Designing a minibinder against an oyster leucine-rich repeat protein

An exposed strand edge poses a double chemical problem. Its backbone amides and carbonyls need hydrogen-bond partners in the correct register, while the nonpolar side chains beside it need a cover that fits. Here that edge belonged to leucine-rich repeat-containing protein C10orf11-like protein from Ostreidae, and the binder was a chain of 63 residues. Every structure and effect described below came from computational prediction rather than measurement.

Target sequence: MKTLAGFGQYSRRARYEGGDLRFLLDFPQLTCLVLDHNSIESHVKIAAAPNLQTLWVNHNKIKNLGLFISTLCKSCPNLKYLSMMNNEAAPSYFNGGTYQQYADYRHFVIAHFPKLEMLDDKKIEDSERSEAKRIYGRKAIPRNVTATRSILESTKP

Starting binder: MIKRTLKLIIDDDKIIELYEVIDKDGKTKQTPLMRIDIDSDNFGEKLEEMKEIAEEIEKEMKK

Structure prediction before any mutation:
């Protein structure tokens, strides 16, 4: 039986190009995965893991937030708990990030995971989710009078 | 209610550990099921054994 090109066949140091999590195909019911300190990079390959609820990737080498989160939200759409502290892509006061950079980071991640409850050991507040939806969830509103009226009526609370 | 799940830890490119996690009434117990040294001579055989253990528990989770 051929094994997938996952962790198990190769030394991660010798053949690791930012990580390969496609071995998750062999664990379809896995709910919690801890990958702290594994030199994972932004371009990591991730197979579909629909039952994964908890992912820890602290202390890795993730630099490109957009790339990583785009991949992760497609593969792991049901995450409830994500921690990616101590990665360049996750600004905090511990790595010299400003509060605004930290807030922007949280809103971006929250917008991609509708079921997320906790990010980086901090509960996601309803206000954060509302703000993330405002920033990233809205389509451009047409400026024509007719289209504007129709959109306003469809967005009433 | 008893919730039964699987947890996998990969530590510093050296060790793979599989745990069973049982959550009963807000109390969580983690029971180690298998540990593999990635550099071991029989890594492939042990990885297949770990997948079989996970599959058995997954069948029980669907009951």
């Amino acid at each position: 039986m051929k094994t997938l090109a996952g962790f198990g066949q190769y030394s991660r140091r010798a053949r690791y190009e930012g990580g390969d999590l496609r071995f998750l195909l062999d664990f379809p019911q896995l709910t919690c995965l801890v990958l702290d300190h594994n030199s994972i990079e932004s371009h990591v390959k991730i197979a579909a893991a629909p039952n994964l609820q908890t992912l820890w990737v602290n202390h890795n080498k993730i630099k490109n937030l957009g790339l990583f989160i785009s991949t992760l939200c497609k593969s792991c759409p049901n995450l409830k708990y994500l921690s990616m502290m101590n990665n360049e892509a996750a600004p905090s006061y511990f790595n010299g990030g400003t509060y605004q950079q930290y807030a922007d980071y949280r809103h971006f991640v929250i917008a991609h995971f509708p079921k997320l409850e906790m990010l980086d050991d901090k509960k996601i507040e309803d206000s954060e989710r509302s703000e993330a939806k405002r920033i990233y969830g809205r389509k451009a509103i047409p400026r024509n009078v007719t289209a504007t009226r129709s959109i306003l009526e469809s967005t009433k609370p | 209610m008893i919730k039964r799940t699987l947890k996998l830890i990969i530590d510093d490119d050296k060790i793979i550990e599989l745990y069973e996690v049982i959550d009963k009434d807000g109390k969580t117990k983690q029971t180690p099921l298998m540990r593999i040294d990635i550099d071991s001579d029989n890594f492939g055989e042990k990885l297949e054994e770990m997948k079989e253990i996970a599959e058995e528990i997954e069948k029980e989770m669907k009951k």

At the start, the binder's first strand paired with the target's backbone from Thr31 to Val34 and reached on to Asn38. Binder Leu6, Leu8 and Ile10 faced a nonpolar patch formed by target Phe23, Leu30, Leu33 and Leu35, while the binder's helix lay against target Asp26, Phe27 and Gln29. Each variant was built on the best design so far, the incumbent, and compared with it.

Under I10V+K51L, predicted affinity held about steady, and the incumbent stayed. In the first strand, Val10 kept its backbone bonds but traded packing on target Phe23 and Asn38 for Tyr16. In the helix, Leu51 gave up the lysine's salt bridge to target Asp26 and added packing on Phe27. The pose shifted, and gains and losses may have cancelled.

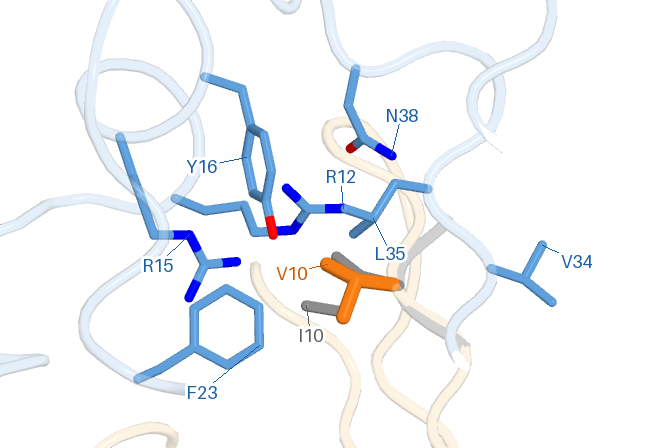
I10V near target Tyr16, Phe23 and Leu35, with the old side chain gray, the new one orange and target residues blue. Dashes in these pictures mark polar contacts in a single prediction; the text counts only contacts that most of the models share.

L6Q+D13W pushed predicted binding sharply downward and was discarded. Binder Leu6 had rested on target Leu30 within the paired strand, and loop residue Asp13 had made a backbone hydrogen bond to target Asn38. The variant could not be placed reliably, so its contacts were unknown. Either a polar amide on the nonpolar patch or a bulky indole in the loop could have been responsible.

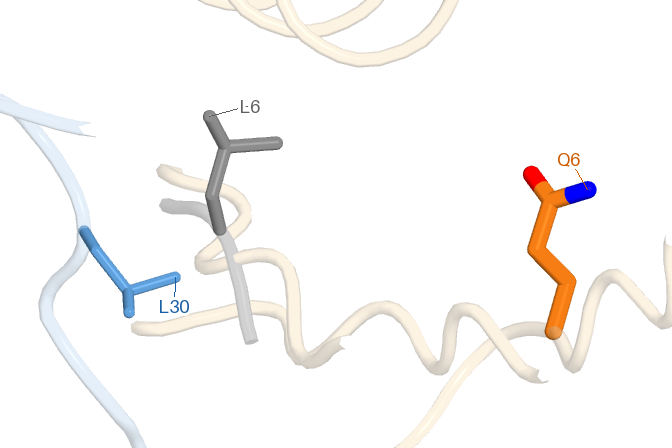
L6Q beside target Leu30, with the variant laid onto the earlier design's pose.

For T5L+D13S+E48R, the prediction was little change in affinity, and the incumbent remained. Binder Leu5 still packed on target Thr31 but lacked the threonine's hydrogen bond, while Ser13 added a hydrogen bond to target Asn38. Helix position 48 lost its faint contact with target Thr3. One polar contact may have made up for another.

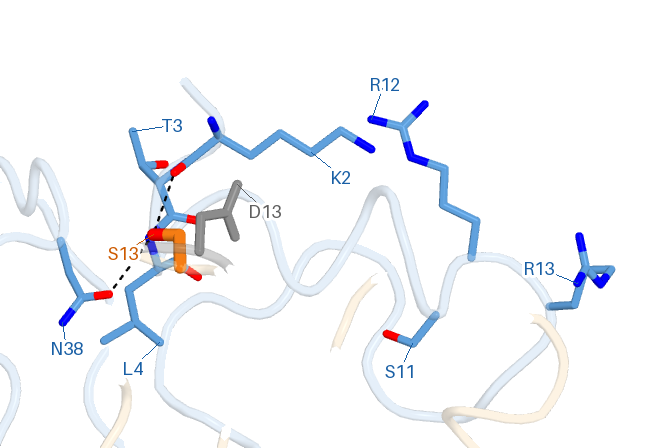
D13S with target Arg12, Arg13 and Asn38.

With L8Y+M61N, expected affinity fell steeply, and the edits were dropped. Binder Leu8 had sat mid-strand against target Phe23, Leu30 and Leu33, whereas Met61 had only grazed target Gln29. No dependable pose emerged. The likelier cause was tyrosine, whose rigid ring and hydroxyl would be hard to bury there, although it was not tested alone.

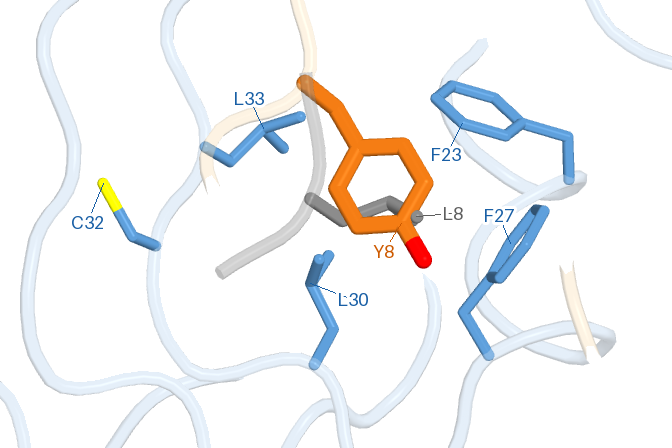
L8Y among target Phe23, Phe27, Leu30 and Leu33.

Variant L8M+I38R was predicted to enhance affinity and became the incumbent. Binder Met8 kept the leucine's contacts and also reached target Phe27, as a longer, flexible side chain might. Loop position 38, previously without a lasting contact, now packed on target Arg15, though its positive charge lay close to both Arg12 and Arg15. In the shifted pose, binder Leu6 and Ala54 also engaged target Gln29. The credit could not be divided between the edits.

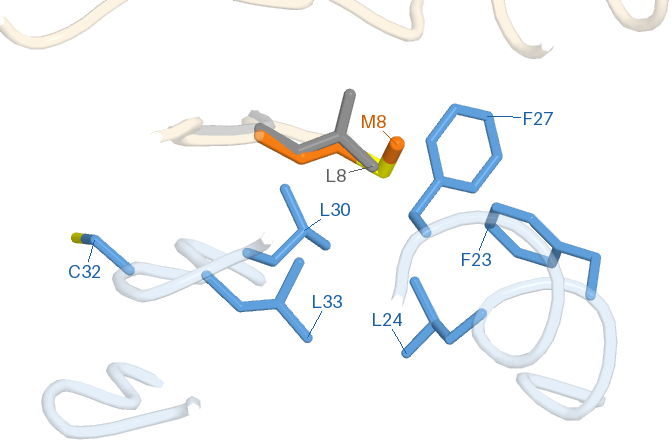
L8M among target Phe23, Phe27, Leu30 and Leu33.

M8L+I9F against the incumbent gave a large predicted advantage to the incumbent. Binder Leu8 touched the same residues as methionine had, and Phe9 packed on target Val34 as isoleucine had. However, the pose moved, and binder Leu6 and Ala54 lost their contacts with target Gln29. The ring may have disturbed the strand's seating, but the return to leucine could also have contributed.

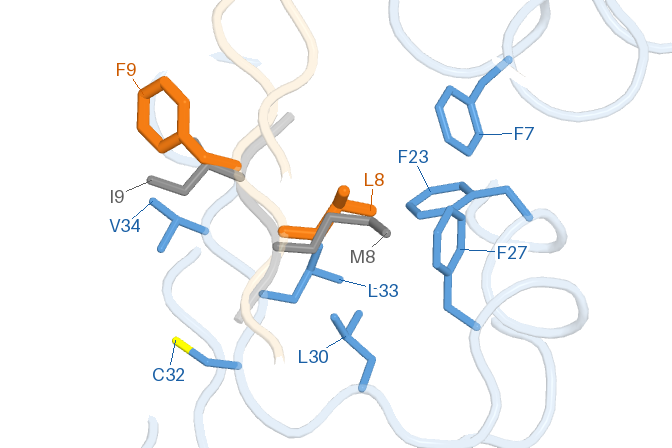
M8L and I9F with target Phe23, Phe27, Leu33 and Val34.

Under T5S+M34R, modelled affinity went up, and both edits were carried forward. Binder Ser5 still packed on target Thr31 but lost the hydrogen bond, and position 34, in the third strand, had no persistent target contact before or after. Binder Asp13 gained packing on target Tyr16. These small changes did not clearly explain the gain.

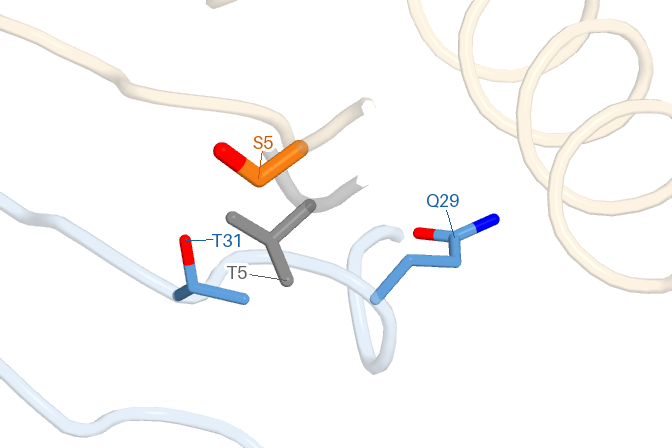
T5S beside target Gln29 and Thr31.

D39E+E58D moved predicted binding upward, giving a new incumbent. Both edits preserved a negative charge while changing its reach. Binder loop residue 39 remained without a regular partner, and the shorter Asp58 in the helix still packed on target Gln29. The pose shifted and binder Asp13 left target Tyr16, but the contacts offered no clear reason for the improvement.

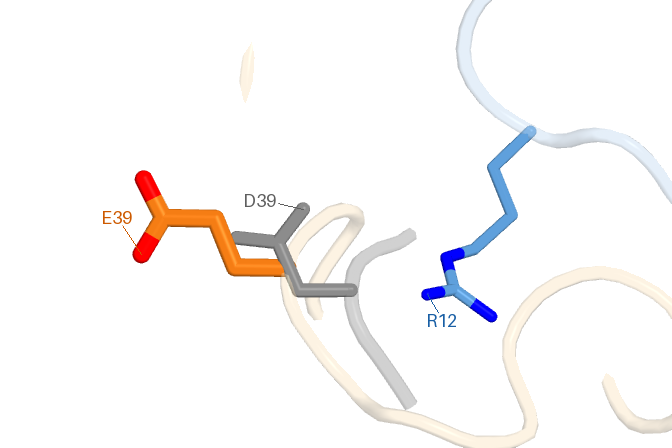
D39E near target Arg12.

For K7N+F43W, the forecast was a large loss of affinity, so neither edit was kept. In the strand, Asn7 retained packing on target Cys32 and added a hydrogen bond to Thr31. In the helix, Trp43 reached target Arg15, where the incumbent's phenylalanine had no stable contact. Yet the pose moved, costing binder Leu6 a backbone bond to target Thr31 and binder Asp13 the hydrogen bonds it had by then formed with target Ser39. The new contacts apparently came at the expense of more useful ones.

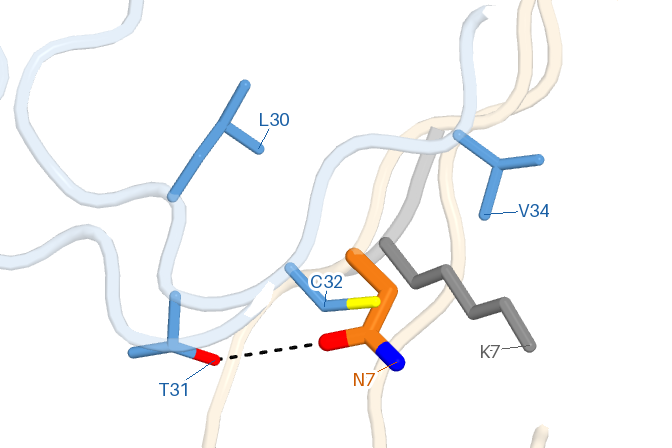
K7N with target Thr31, Cys32 and Val34.

With R38F+D41E+F43D, affinity was expected to decrease greatly, and the incumbent stood. Binder Arg38 had only brushed target Glu17 and Gly18, and none of the new side chains held a target contact. As the pose shifted, binder Asp13 lost its contacts with target Asn38 through packing and Ser39 through hydrogen bonds. The effect was probably indirect, perhaps through rearrangement of the binder's loop and the start of its helix.

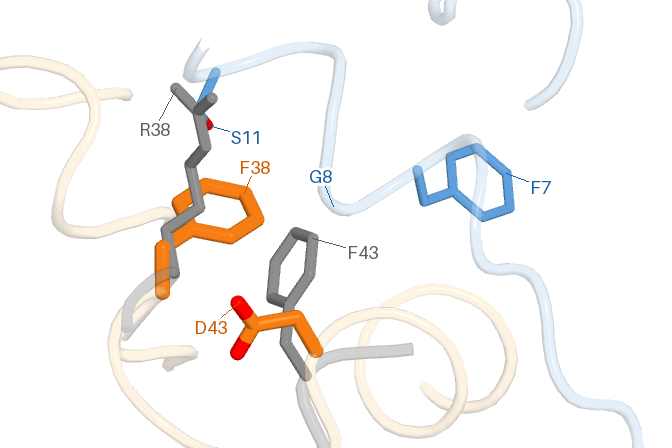
R38F and F43D near target Phe7, Gly8 and Ser11, with the old binder laid onto the new pose.

Variant S5T+N42R was predicted to lower affinity and was set aside. The restored Thr5 packed on target Thr31 just as serine had, and binder loop position 42 made no sustained contact in either form. Again the pose moved, and binder Asp13 lost its packing on target Asn38 and its bonds to Ser39. That recurring loss suggested that the far end of the strand was sensitive to distant edits.

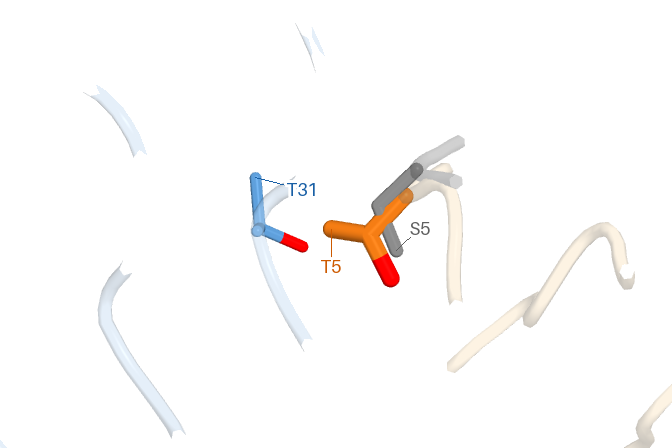
S5T beside target Thr31.

Between D11N+D37N+E48L and the incumbent, the predicted advantage went to the variant, which took over. Binder Asn11 barely reached target Asn38 and Asn37 made no firm contact, but helix residue Leu48 packed on target Lys2 and Leu4, which glutamate had not. In the new pose, binder Phe43 met target Phe7, Leu47 met target Leu4, and Arg38 bonded to the backbone of target Asp20. A broader nonpolar seal over the target's N-terminal loop was a plausible explanation, although removing three negative charges may also have mattered.

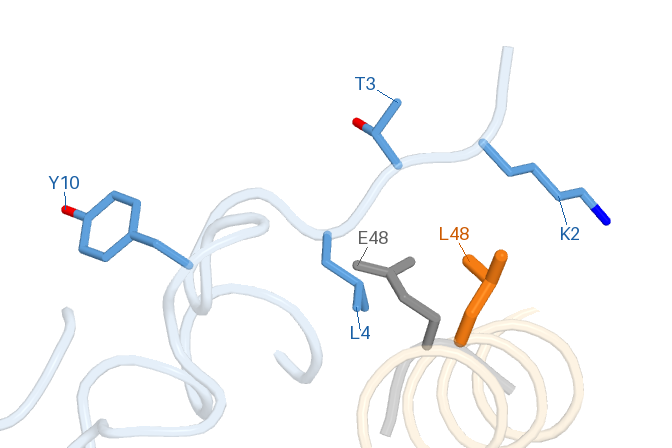
E48L with target Lys2, Thr3, Leu4 and Tyr10.

Under L6F+L47G, computed affinity dropped a long way, and the variant was rejected. Binder Phe6 still packed on target Gln29 and Leu30 and paired with more of the target's backbone. Gly47, however, lost all the packing that leucine had made on target Leu4, Phe7, Phe23 and Phe27, and binder Asp13 let go of target Ser39. Glycine both leaves a cavity and tends to weaken a helix, making it the stronger suspect.

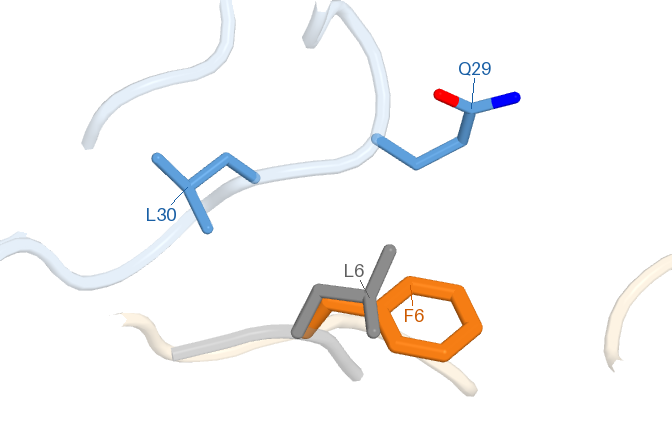
L6F beside target Gln29 and Leu30.

M8V+I16V drove predicted binding far downward and was not retained. Binder Val8 preserved the backbone pairing and still touched target Leu30 and Leu33, but no longer reached Phe23 or Phe27. Val16, in the second strand, kept its contact with target Phe23. Binder Ser5 and Leu6 also lost packing on target Thr31 and Leu30, respectively. Shortening both side chains probably left the aromatic patch underfilled.

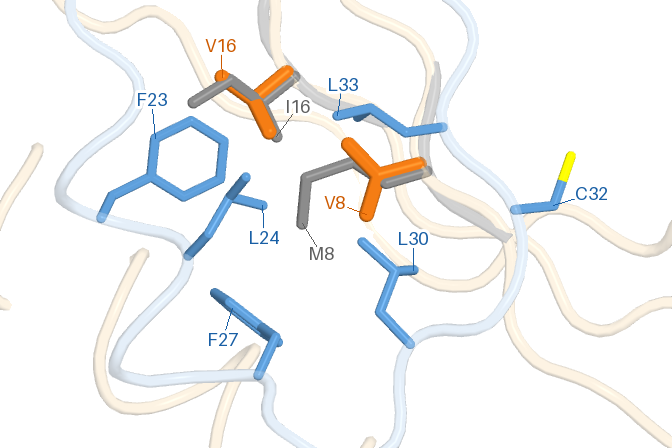
M8V and I16V among target Phe23, Leu24, Phe27 and Leu33.

For I9V+I57K, the model indicated essentially no effect on affinity, leaving the incumbent in place. Binder Val9 packed on target Val34 as isoleucine had, and helix position 57 stayed out of steady contact. Valine kept the beta branching that suits a strand, which seemed sufficient here.

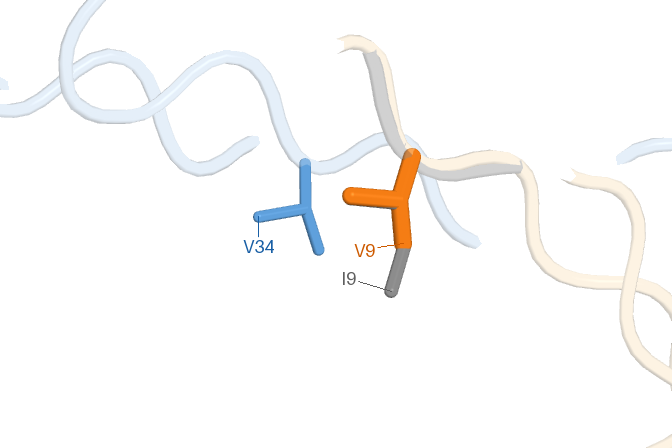
I9V beside target Val34.

With D12S+G44E, affinity was expected to stay put, and the edits were not adopted. Binder residue 12 bonded to target Asn38 through its backbone, which serine could do as well as aspartate. Helix residue Glu44 packed on target Phe7, where glycine had only skimmed Leu4, and binder Arg38 gained a hydrogen bond to target Tyr16. These additions brought no evident benefit.

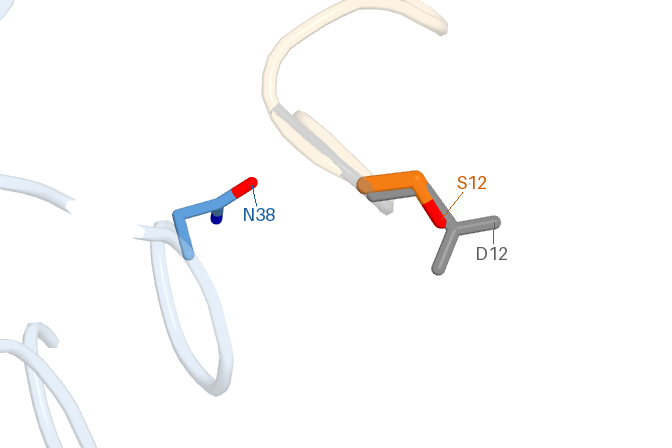
D12S beside target Asn38.

Variant L6M+E39I was predicted to weaken binding, so the incumbent was kept. Binder Met6 held the backbone bonds to target Thr31 and the packing on Gln29, but lost Leu30. Position 39 remained clear of the target, while binder Ala54 gained contacts with target Gln29. Leucine may have fitted Leu30 better, though losing the loop's charge could not be excluded as a cause.

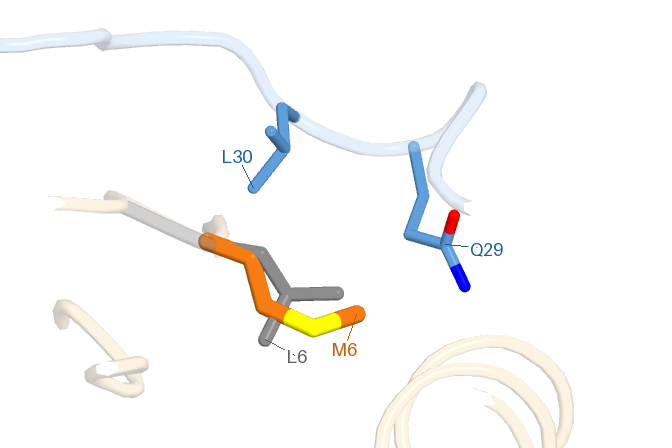
L6M beside target Gln29 and Leu30.

E39A+A54I against the incumbent left the incumbent far ahead in predicted binding. Binder Ala39 made only glancing contact with target Arg15. In the helix, Ile54 kept the alanine's packing on target Phe27 and added Gln29, while binder Phe43 lost target Phe7. The larger side chain may have wedged the helix away, but this variant, like the previous one, also removed Glu39.

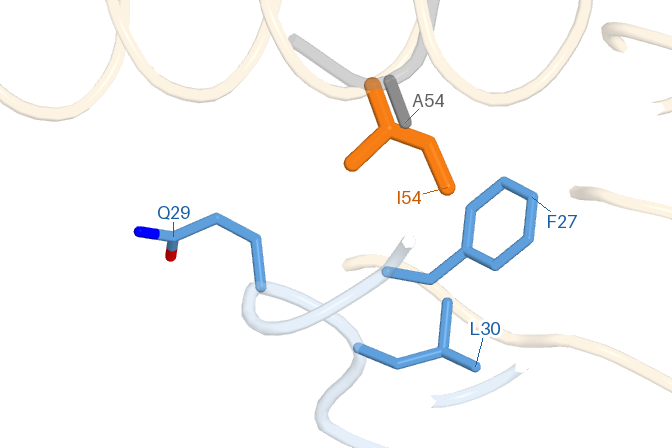
A54I with target Phe27, Gln29 and Leu30.

The best design overall therefore carried T5S+L8M+D11N+M34R+D37N+I38R+D39E+E48L+E58D. Its modelled interface was confident, and it was predicted to bind far better than the start.

Final binder: MIKRSLKMIINDDKIIELYEVIDKDGKTKQTPLRRINRESDNFGEKLLEMKEIAEEIDKEMKK

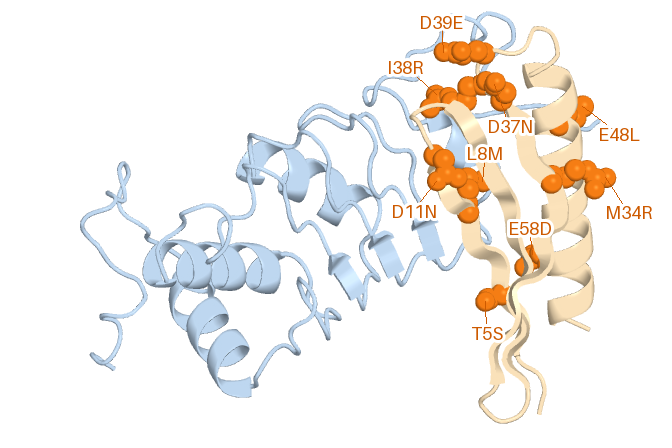
The final complex, with the target pale blue, the binder pale orange and side chains that differ from the start as orange spheres.

The predictions favored a strand whose positions 6, 8 and 10 paired with the target's edge from Thr31 to Val34, followed by a loop whose Asp13 bonded to target Asn38 and Ser39. The preferred side chains were leucine at binder position 6, against target Leu30, a long, flexible methionine at 8, spanning target Phe23 and Phe27, and isoleucine or valine at 9 and 10. On the helix, they favored leucines at 47 and 48 over the target's N-terminal loop and a small alanine at 54 against target Phe27. Binder Lys51 paired with target Asp26, although it appeared replaceable.

Since edits always came in groups, the warnings were inferences. The predictions argued against glutamine at binder position 6, tyrosine or valine at 8, an aromatic ring at 9, glycine at 47, extra bulk at 54, and replacing Phe43 or removing the acid at 39. Above all, they disfavored adding a local contact at the cost of how the strand and helix sat on the target.